Designing a nanobody against a Zetaproteobacteria recombinase

The target is a resolvase/invertase-type recombinase catalytic domain-containing protein from Zetaproteobacteria.

Target sequence: MLRPAFTQHLADTLLAGKHVNLISPHGRGRRQTLLDLETLLDDVVVRKIDLKREQNKWQSWLEDTLILSVQVIVIIHNFDVYFRSTIELDLERLSQQNNLTFLCIVEHEITHNVYSVQSIILPL

Starting nanobody, numbered sequentially along the chain: EVQLVESGGGLVRAGGSLRLSCAASLRTLPGIVTVVGWFRQDPGKEREFVAAIQWGTGFTSYPDSVKGRFTISKDNARNAVYLQMNNLKPEDTAVYYCAVIFIERYGNDRRIYWGQGTQVTVSS

Predicted complex (target, then binder):
């Protein structure tokens, strides 16, 4: 595990239901830390969305997951895109669900969040 | 396969309490989130979600109709799940089913195994 203490803290934060913006500056090797994180999220449903790669259905797909009444962690890659385009994903409404927790991956701090979030910087 | 054994149903006056038990032969499955829950059904109606607990994390969920009155819990040593039902009302009268739900951690597939049901009758 590349960053064991950091990764465990991130997992604990997400499992407690706290939304996180992970600020990952260029060249930090975040891929391995996210893979390690997923090994610590052992008993939760994980949904992965990449706002640069997938086109649509994110809203309905997440709403179908809500029917399960199970803890879900949603990892959103390239979250910087969310505010620059017409994305059909109502995070304000979805964040009101107590079983959904968002980990949003950004390169720079986001100042216009639509829900309460912790900003965490990926360490060196 | 999963074997489910329900018990604890019966007749109770309004305002009373009952405790349902569900013994299940569970085992941890890689890449699977395991949920144990209770559903209820009146004749001629669809099954209604009542309570759920995630086996690994202990995360619980309830609909508003039972919040504050019903509590789901688990006993890892006995592979058992309990539903404590307090302040029972006549509208709680139904057949109560234990269910084990296996949810793919990353996929959309789920499998549900149902118990035989136990009758709960609340008289006014």
């Amino acid at each position: 595990m590349l960053r064991p203490a950091f990764t465990q803290h991130l997992a604990d934060t997400l499992l407690a239901g706290k939304h996180v913006n992970l600020i990952s500056p260029h060249g930090r090797g975040r891929r391995q830390t996210l893979l390690d994180l997923e090994t610590l999220l052992d008993d939760v449903v994980v949904r992965k969305i990449d706002l640069k790669r997938e086109q649509n259905k994110w809203q309905s797909w997440l709403e179908d997951t809500l029917i399960l009444s199970v803890q879900v962690i949603v990892i959103i890659h390239n979250f910087d895109v969310y505010f620059r385009s017409t994305i059909e994903l109502d995070l304000e409404r979805l964040s009101q669900q107590n079983n959904l927790t968002f980990l949003c991956i950004v390169e720079h701090e986001i100042t216009h969040n639509v829900y309460s979030v912790q900003s965490i910087i990926l360490p060196l | 396969e999963v074997q489910l054994v329900e018990s604890g149903g019966g007749l109770v006056r309004a305002g009373g309490s009952l405790r349902l038990s569900c013994a299940a032969s569970l085992r941890t499955l890689p890449g699977i989130v395991t949920v144990v829950g209770w559903f209820r059904q009146d004749p001629g109606k669809e099954r209604e979600f009542v309570a759920a607990i995630q086996w690994g994390t202990g995360f619980t969920s309830y609909p508003d109709s039972v919040k504050g009155r019903f509590t789901i819990s688990k006993d890892n040593a006995r592979n058992a799940v309990y539903l404590q039902m307090n302040n029972l009302k006549p509208e709680d009268t139904a057949v109560y089913y234990c269910a084990v739900i296996f949810i793919e951690r990353y996929g959309n597939d789920r499998r549900i195994y149902w118990g035989q049901g136990t009758q709960v009758t609340v008289s006014s």

Every structure and outcome here is a computer prediction, and none comes from a lab measurement.

Problem. In the binder's CDR3, Arg105 hydrogen-bonds to the backbone of target Glu38, Leu41 and Val46. Is the predicted effect of R105K on affinity positive, negative, or null?

Solution. Positive, and the replacement is kept. Lysine preserves those bonds and also rests against target Val46. Its compact charged tip may fit the backbone carbonyls better than arginine's broad one.

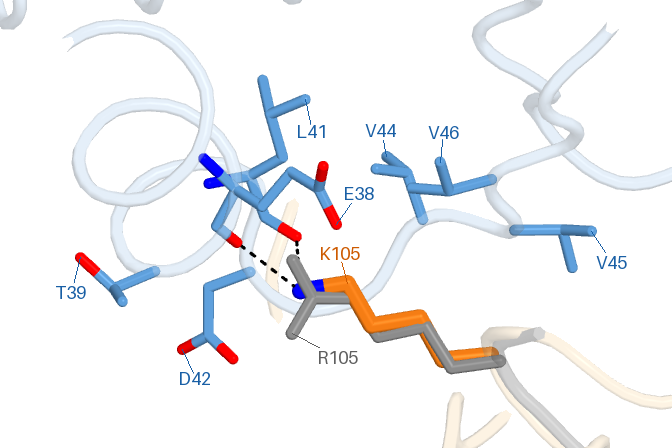
R105K beside target Glu38, Leu41 and Val46, with the old side chain gray, the new one orange and target residues blue. The close-ups each come from a single predicted structure, whose polar contacts are dashed; the text follows the consensus of the predictions, so the two can differ.

Problem. The binder's neighboring Tyr106 hydrogen-bonds to target Glu38 and lies against Glu38, Val46 and Lys48. Is Y106Q expected to weaken the interaction?

Solution. Yes, the modelled interaction weakens, so tyrosine stays. Glutamine keeps the hydrogen bond but loses the packing, as does binder Lys105 at target Val46. The ring's broad surface probably matters.

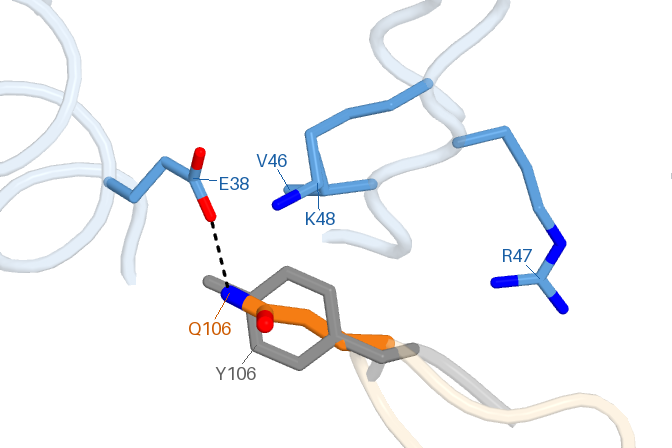
Y106Q near target Glu38, Val46 and Lys48.

Problem. In CDR2, Thr57 touches target Asp43, and Phe59 meets target Gln71 and Asn99. If you tried T57P and F59S, with Y106I beside target Glu38 and Val46, what outcome for binding would you anticipate?

Solution. A large predicted decline, and all three are dropped. The variant cannot be placed reliably on the target, so its contacts are unknown. Removing two aromatic rings and constraining a loop with proline could each contribute.

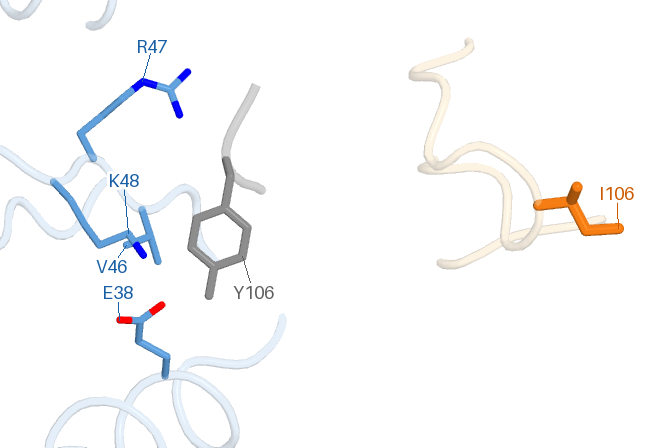
Y106I laid onto the earlier design's pose, near target Glu38, Val46 and Lys48.

Problem. In CDR2, the Gly56 backbone hydrogen-bonds to target Asp43, and Ser61 grazes target Ser69. In CDR3, Glu104 just reaches target Val45 and Arg47. After G56H, S61I and E104Q, is this predicted to be a worse binder than the best design so far?

Solution. No, it is predicted to bind better, and all three carry forward. His56 adds packing against target Asp43, Ile61 settles against target Val70, Gln71 and Asn99, and Gln104 stays peripheral. The binder's Tyr62 backbone gains a hydrogen bond to target Asn98, and its Arg110 a salt bridge to target Asp64, though some packing is lost elsewhere. Fuller CDR2 contact is a plausible cause, but no single replacement can take the credit.

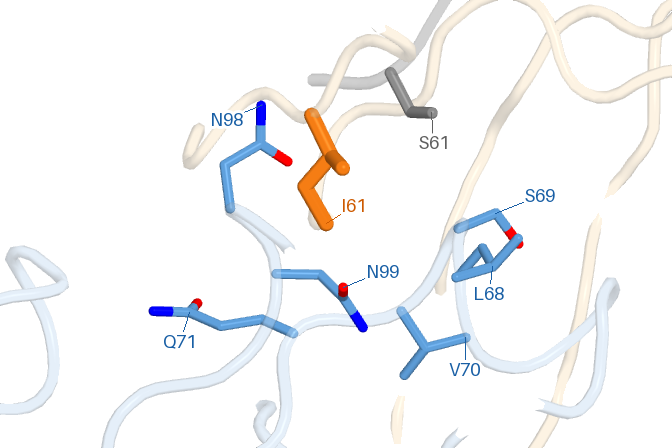
S61I among target Ser69, Val70, Gln71 and Asn99.

Problem. Binder His56 now leans on target Asp43, and Ile61 on target Val70, Gln71 and Asn99. Say whether H56G with I61S, leaving Gln104 in place, raises predicted binding.

Solution. It doesn't; it lowers it, and the reversal is discarded. Ser61 hydrogen-bonds to the backbone of target Ser69, but the histidine and isoleucine contacts vanish, along with binder Tyr62's bond. At least one of the two larger side chains appears useful.

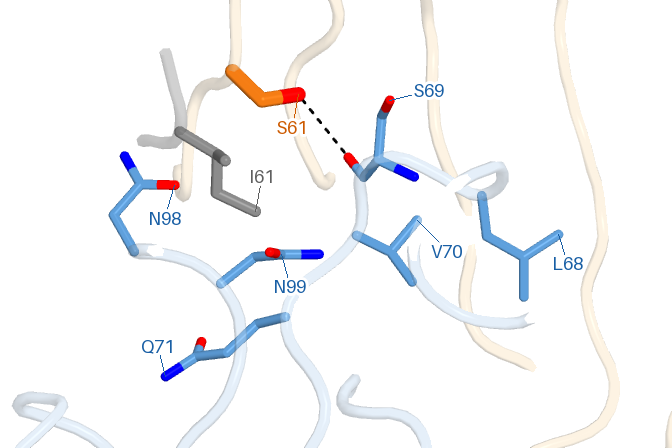
I61S among target Ser69, Val70, Gln71 and Asn99.

Problem. Binder Tyr106 contacts target Glu38 and Val46, while the Gly107 backbone hydrogen-bonds to target Arg47. Is the computed effect of Y106E with G107D on affinity positive, negative, or null?

Solution. Strongly negative, so neither is kept. No dependable binding arrangement emerges. Losing the ring and bringing negative charge near target Glu38 may be responsible, although the two replacements are not separated.

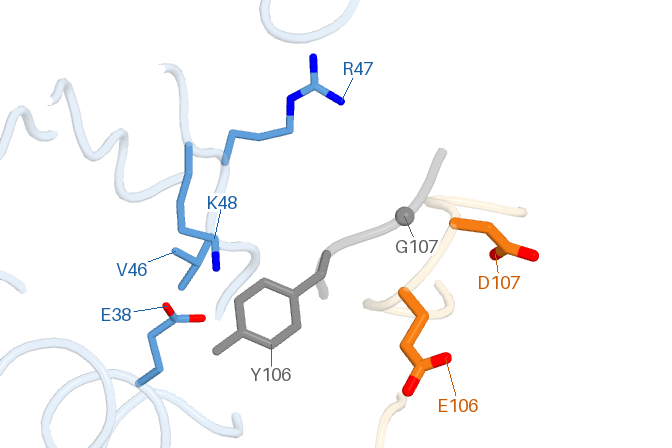
Y106E and G107D with target Glu38, Val46, Arg47 and Lys48.

Problem. Ala52 in CDR2 sits against target Ser69. Is A52M expected to weaken the interaction?

Solution. Yes, the modelled interaction weakens greatly, and methionine is rejected. Despite its size, it hardly reaches Ser69. Binder Phe49 also loses that residue, and binder Tyr62 loses its bond to target Asn98. There is probably too little room here for a long side chain.

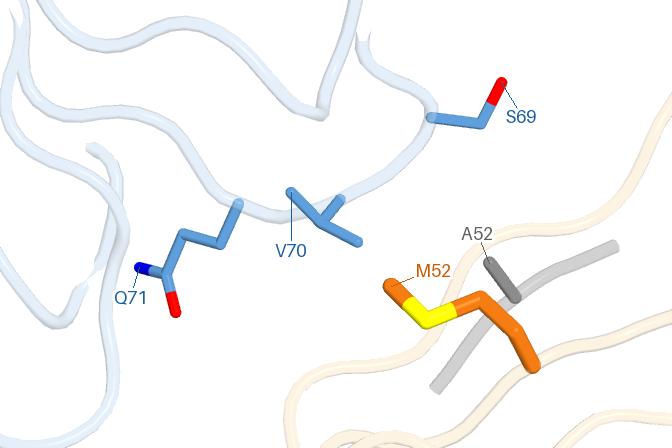
A52M beside target Ser69, Val70 and Gln71.

Problem. Asn108 in CDR3 only brushes target Arg47 and Trp61. If you tried N108Y, what outcome for binding would you anticipate?

Solution. Essentially no predicted change, so asparagine remains. Tyrosine lies against target Arg47 and Asp64, but covering these charged residues apparently brings no net benefit. Added contact does not always improve a design.

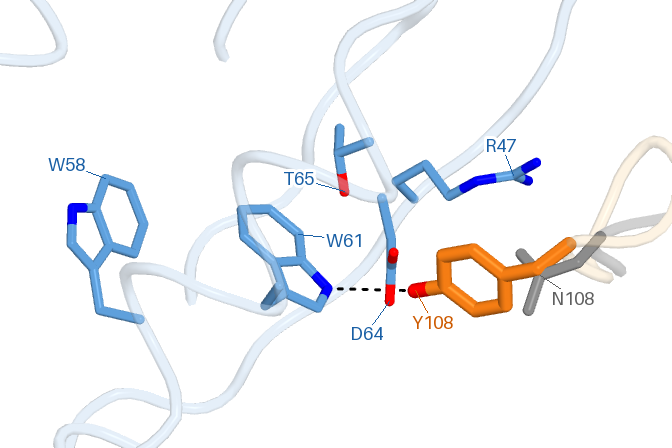
N108Y near target Arg47, Trp61 and Asp64.

Problem. Ile32 in CDR1 skims target Asp43, and binder Asn108 still brushes target Arg47 and Trp61. After I32L and N108I, is predicted binding worse than in the best design so far?

Solution. Yes, the variant is predicted to bind worse and is set aside. Leu32 stays marginal, while Ile108 meets target Arg47 and Asp64. Elsewhere, binder Ala52 loses target Ser69, and binder Tyr62 loses target Asn98. The contacts do not reveal which replacement causes the decline.

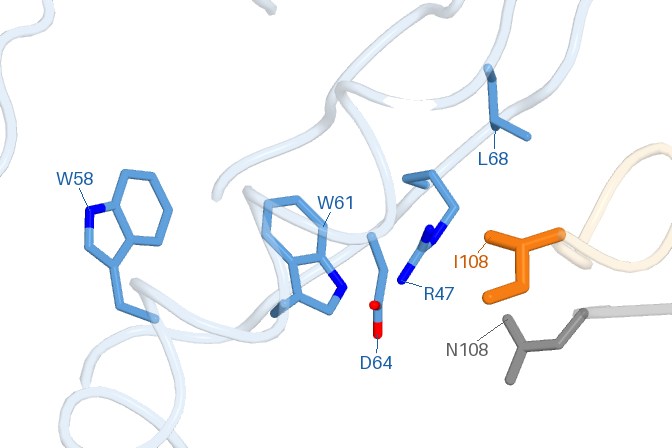
N108I near target Arg47, Trp61 and Asp64.

Problem. Binder Ala52 rests on target Ser69, and binder Gln104 makes only glancing contact with target Val45 and Arg47. Say whether A52S with Q104G raises predicted binding.

Solution. It does, by a large margin, and both are kept. Ser52 retains the packing and adds a hydrogen bond to the Ser69 backbone. Framework Phe39 gains target Leu66 and Ser69, and binder Phe59 reaches target Ala16, while CDR3 gives up backbone bonds to target Arg47. A small hydroxyl may suit the tight space, and glycine may let CDR3 relax, but their shares are unknown.

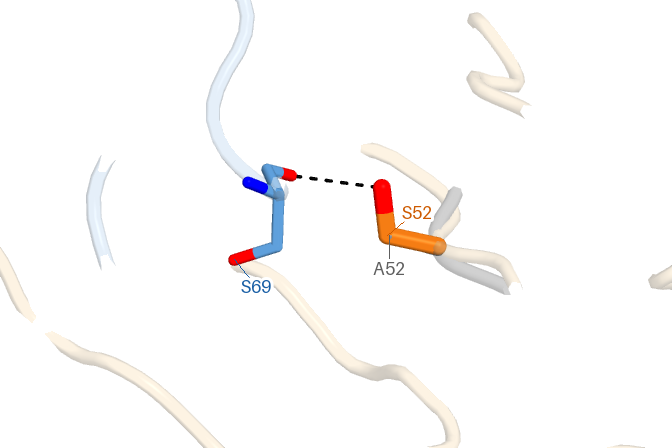
A52S beside target Ser69.

Problem. Binder Ser52 now hydrogen-bonds to the target's Ser69 backbone, and Tyr106 engages target Glu38 and Val46. Is the predicted effect of S52D with Y106L on affinity positive, negative, or null?

Solution. Sharply negative, and both are dropped. The binder shifts, Asp52 scarcely touches Ser69, and Leu106 makes only a backbone hydrogen bond to target Arg47. Framework contacts with target Leu66, Leu68 and Ser69 are lost. Charged aspartate cannot donate a hydrogen bond as serine can, and leucine lacks tyrosine's ring and hydroxyl, so either could be at fault.

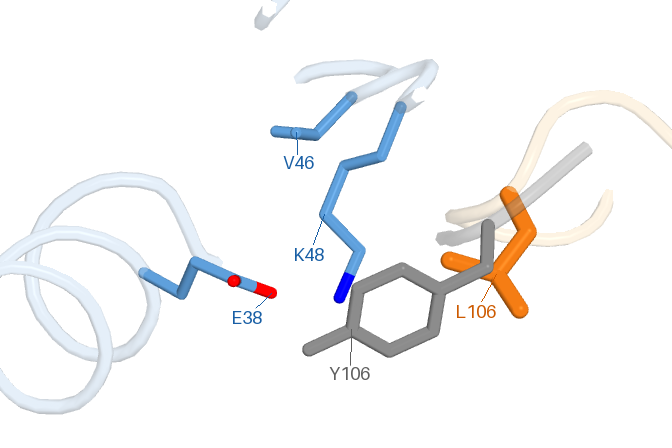
Y106L near target Glu38, Val46 and Lys48.

Problem. Binder Ile61 lies against target Val70, Gln71, Asn98 and Asn99, while Ile101 in CDR3 lightly touches target Leu66, Ser69 and Val70. Are I61L and I101L expected to weaken the interaction?

Solution. No, the modelled interaction is essentially unaffected, and both isoleucines stay. Leu61 covers nearly the same patch, and Leu101 closes on target Leu66. Similar size and hydrophobicity probably explain the tolerance.

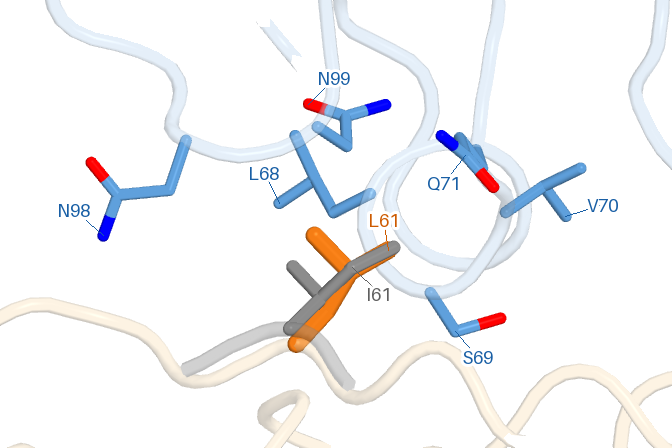
I61L among target Val70, Gln71, Asn98 and Asn99.

Problem. Binder His56 touches target Asp43, Ile61 covers the patch around target Val70, and Lys105 bonds to the backbone of target Glu38, Leu41 and Val46. If you tried H56G, I61S and K105R together, what outcome for binding would you anticipate?

Solution. A steep predicted decline, so none is adopted. Gly56 keeps only its backbone bond, Ser61 leaves the patch, and Arg105 misses Leu41. Framework contacts with target Leu66, Leu68 and Ser69 also disappear. Binder Ser52 and Gly104 seem unable to sustain that fit by themselves.

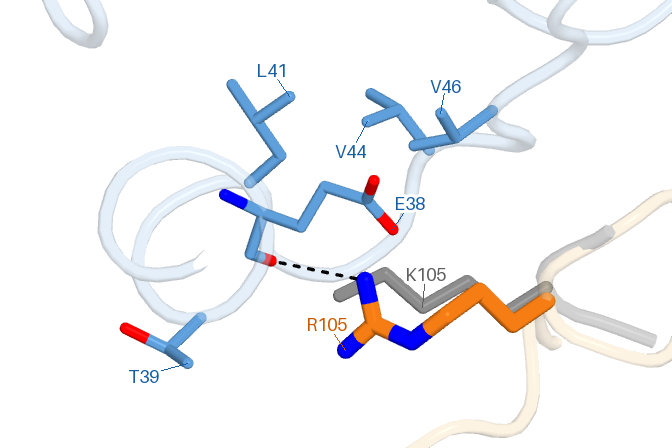
K105R beside target Glu38, Leu41 and Val46.

Problem. Now take binder Ile61 alone, against target Val70, Gln71, Asn98 and Asn99. After I61S, is this predicted to be a worse binder than the best design so far?

Solution. Yes, it is predicted to bind far worse, and isoleucine stays. Serine merely grazes target Ser69. Binder Gln54 and Phe59 pick up part of the vacated patch, but framework Phe39 and Phe49 lose contacts with the target's helix. A bulky hydrophobic residue at binder position 61 thus appears to support the surrounding interface too.

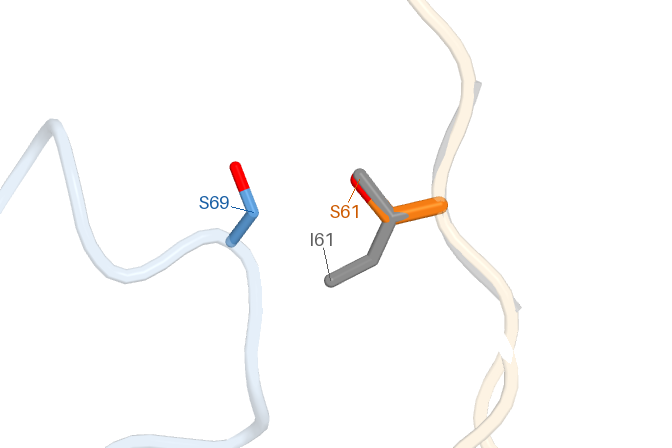
I61S near target Ser69, with the old binder laid onto the new pose.

Problem. Gly107 in CDR3 now lies just within reach of target Val45 and Trp61. Say whether G107E raises predicted binding.

Solution. It doesn't; predicted binding is flat, and glycine is retained. Binder Glu107 and Lys105 make backbone hydrogen bonds to target Arg47, and binder Asn108 bonds to it too, but no salt bridge appears. Tolerance of an acid here hints that Y106E was the greater problem when paired with G107D, though both the acid and the surrounding design differ.

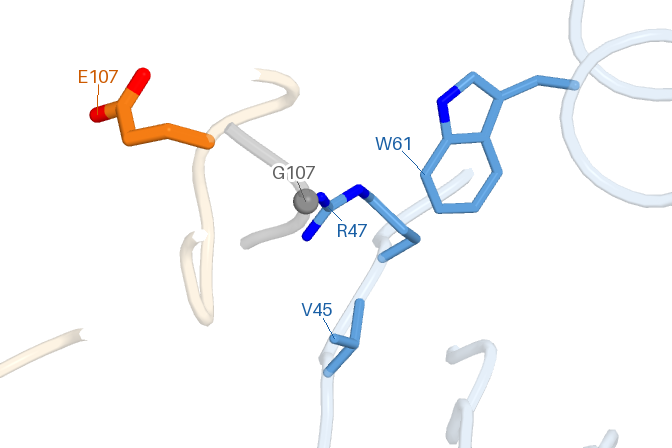
G107E near target Val45, Arg47 and Trp61.

Problem. In CDR3, Gly107 skims target Val45 and Trp61, and Arg110 forms a salt bridge with target Asp64. Is the computed effect of G107F with R110N on affinity positive, negative, or null?

Solution. Null, and neither carries forward. Phe107 spreads over target Val45, Arg47, Leu66 and Ile67, and Asn110 meets Leu66. The salt bridge and binder Phe39's contacts are lost, so gains and losses may cancel.

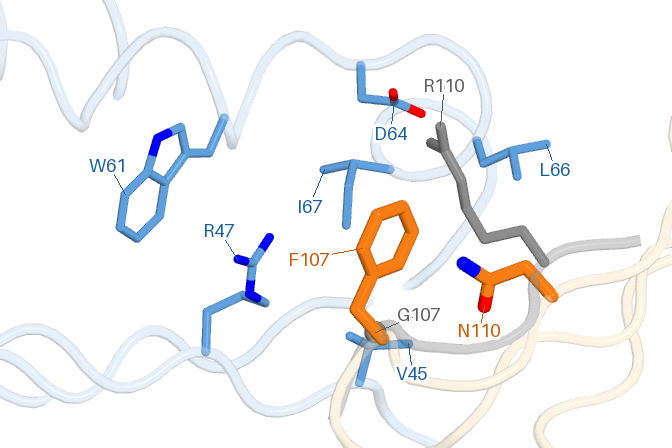
G107F and R110N with target Val45, Arg47, Asp64, Leu66 and Ile67.

The best design overall carries A52S, G56H, S61I, E104G and R105K, and is predicted to bind far better than the starting nanobody.

Final sequence: EVQLVESGGGLVRAGGSLRLSCAASLRTLPGIVTVVGWFRQDPGKEREFVASIQWHTGFTIYPDSVKGRFTISKDNARNAVYLQMNNLKPEDTAVYYCAVIFIGKYGNDRRIYWGQGTQVTVSS

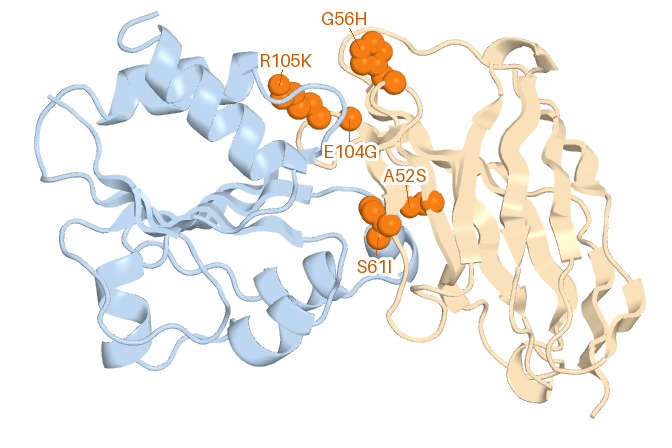
The final complex, with the target pale blue, the binder pale orange and side chains that differ from the start as orange spheres.

The predictions favor a binder that holds two areas of this target. Around target Ser69 to Gln71, Asn98 and Asn99, they favor a branched hydrophobic side chain at binder position 61, either isoleucine or apparently leucine, and a small one at 52, where serine can bond to the target backbone. Framework Phe39 and Phe49 extend this contact over target Leu66, Leu68 and Ser69.

Along target Glu38 to Val46, they favor lysine at binder position 105 to reach the backbone, and tyrosine at 106 to combine a hydrogen bond with ring packing. Binder His56 and Gly104 belong to the best design, but neither is tested alone.

The predictions argue against serine at binder position 61, methionine and possibly aspartate at 52, and giving up the tyrosine at 106. Extra contacts from positions 107 and 108 toward target Arg47 bring no predicted gain, so preserving the fit at 52, 61, 105 and 106 comes first.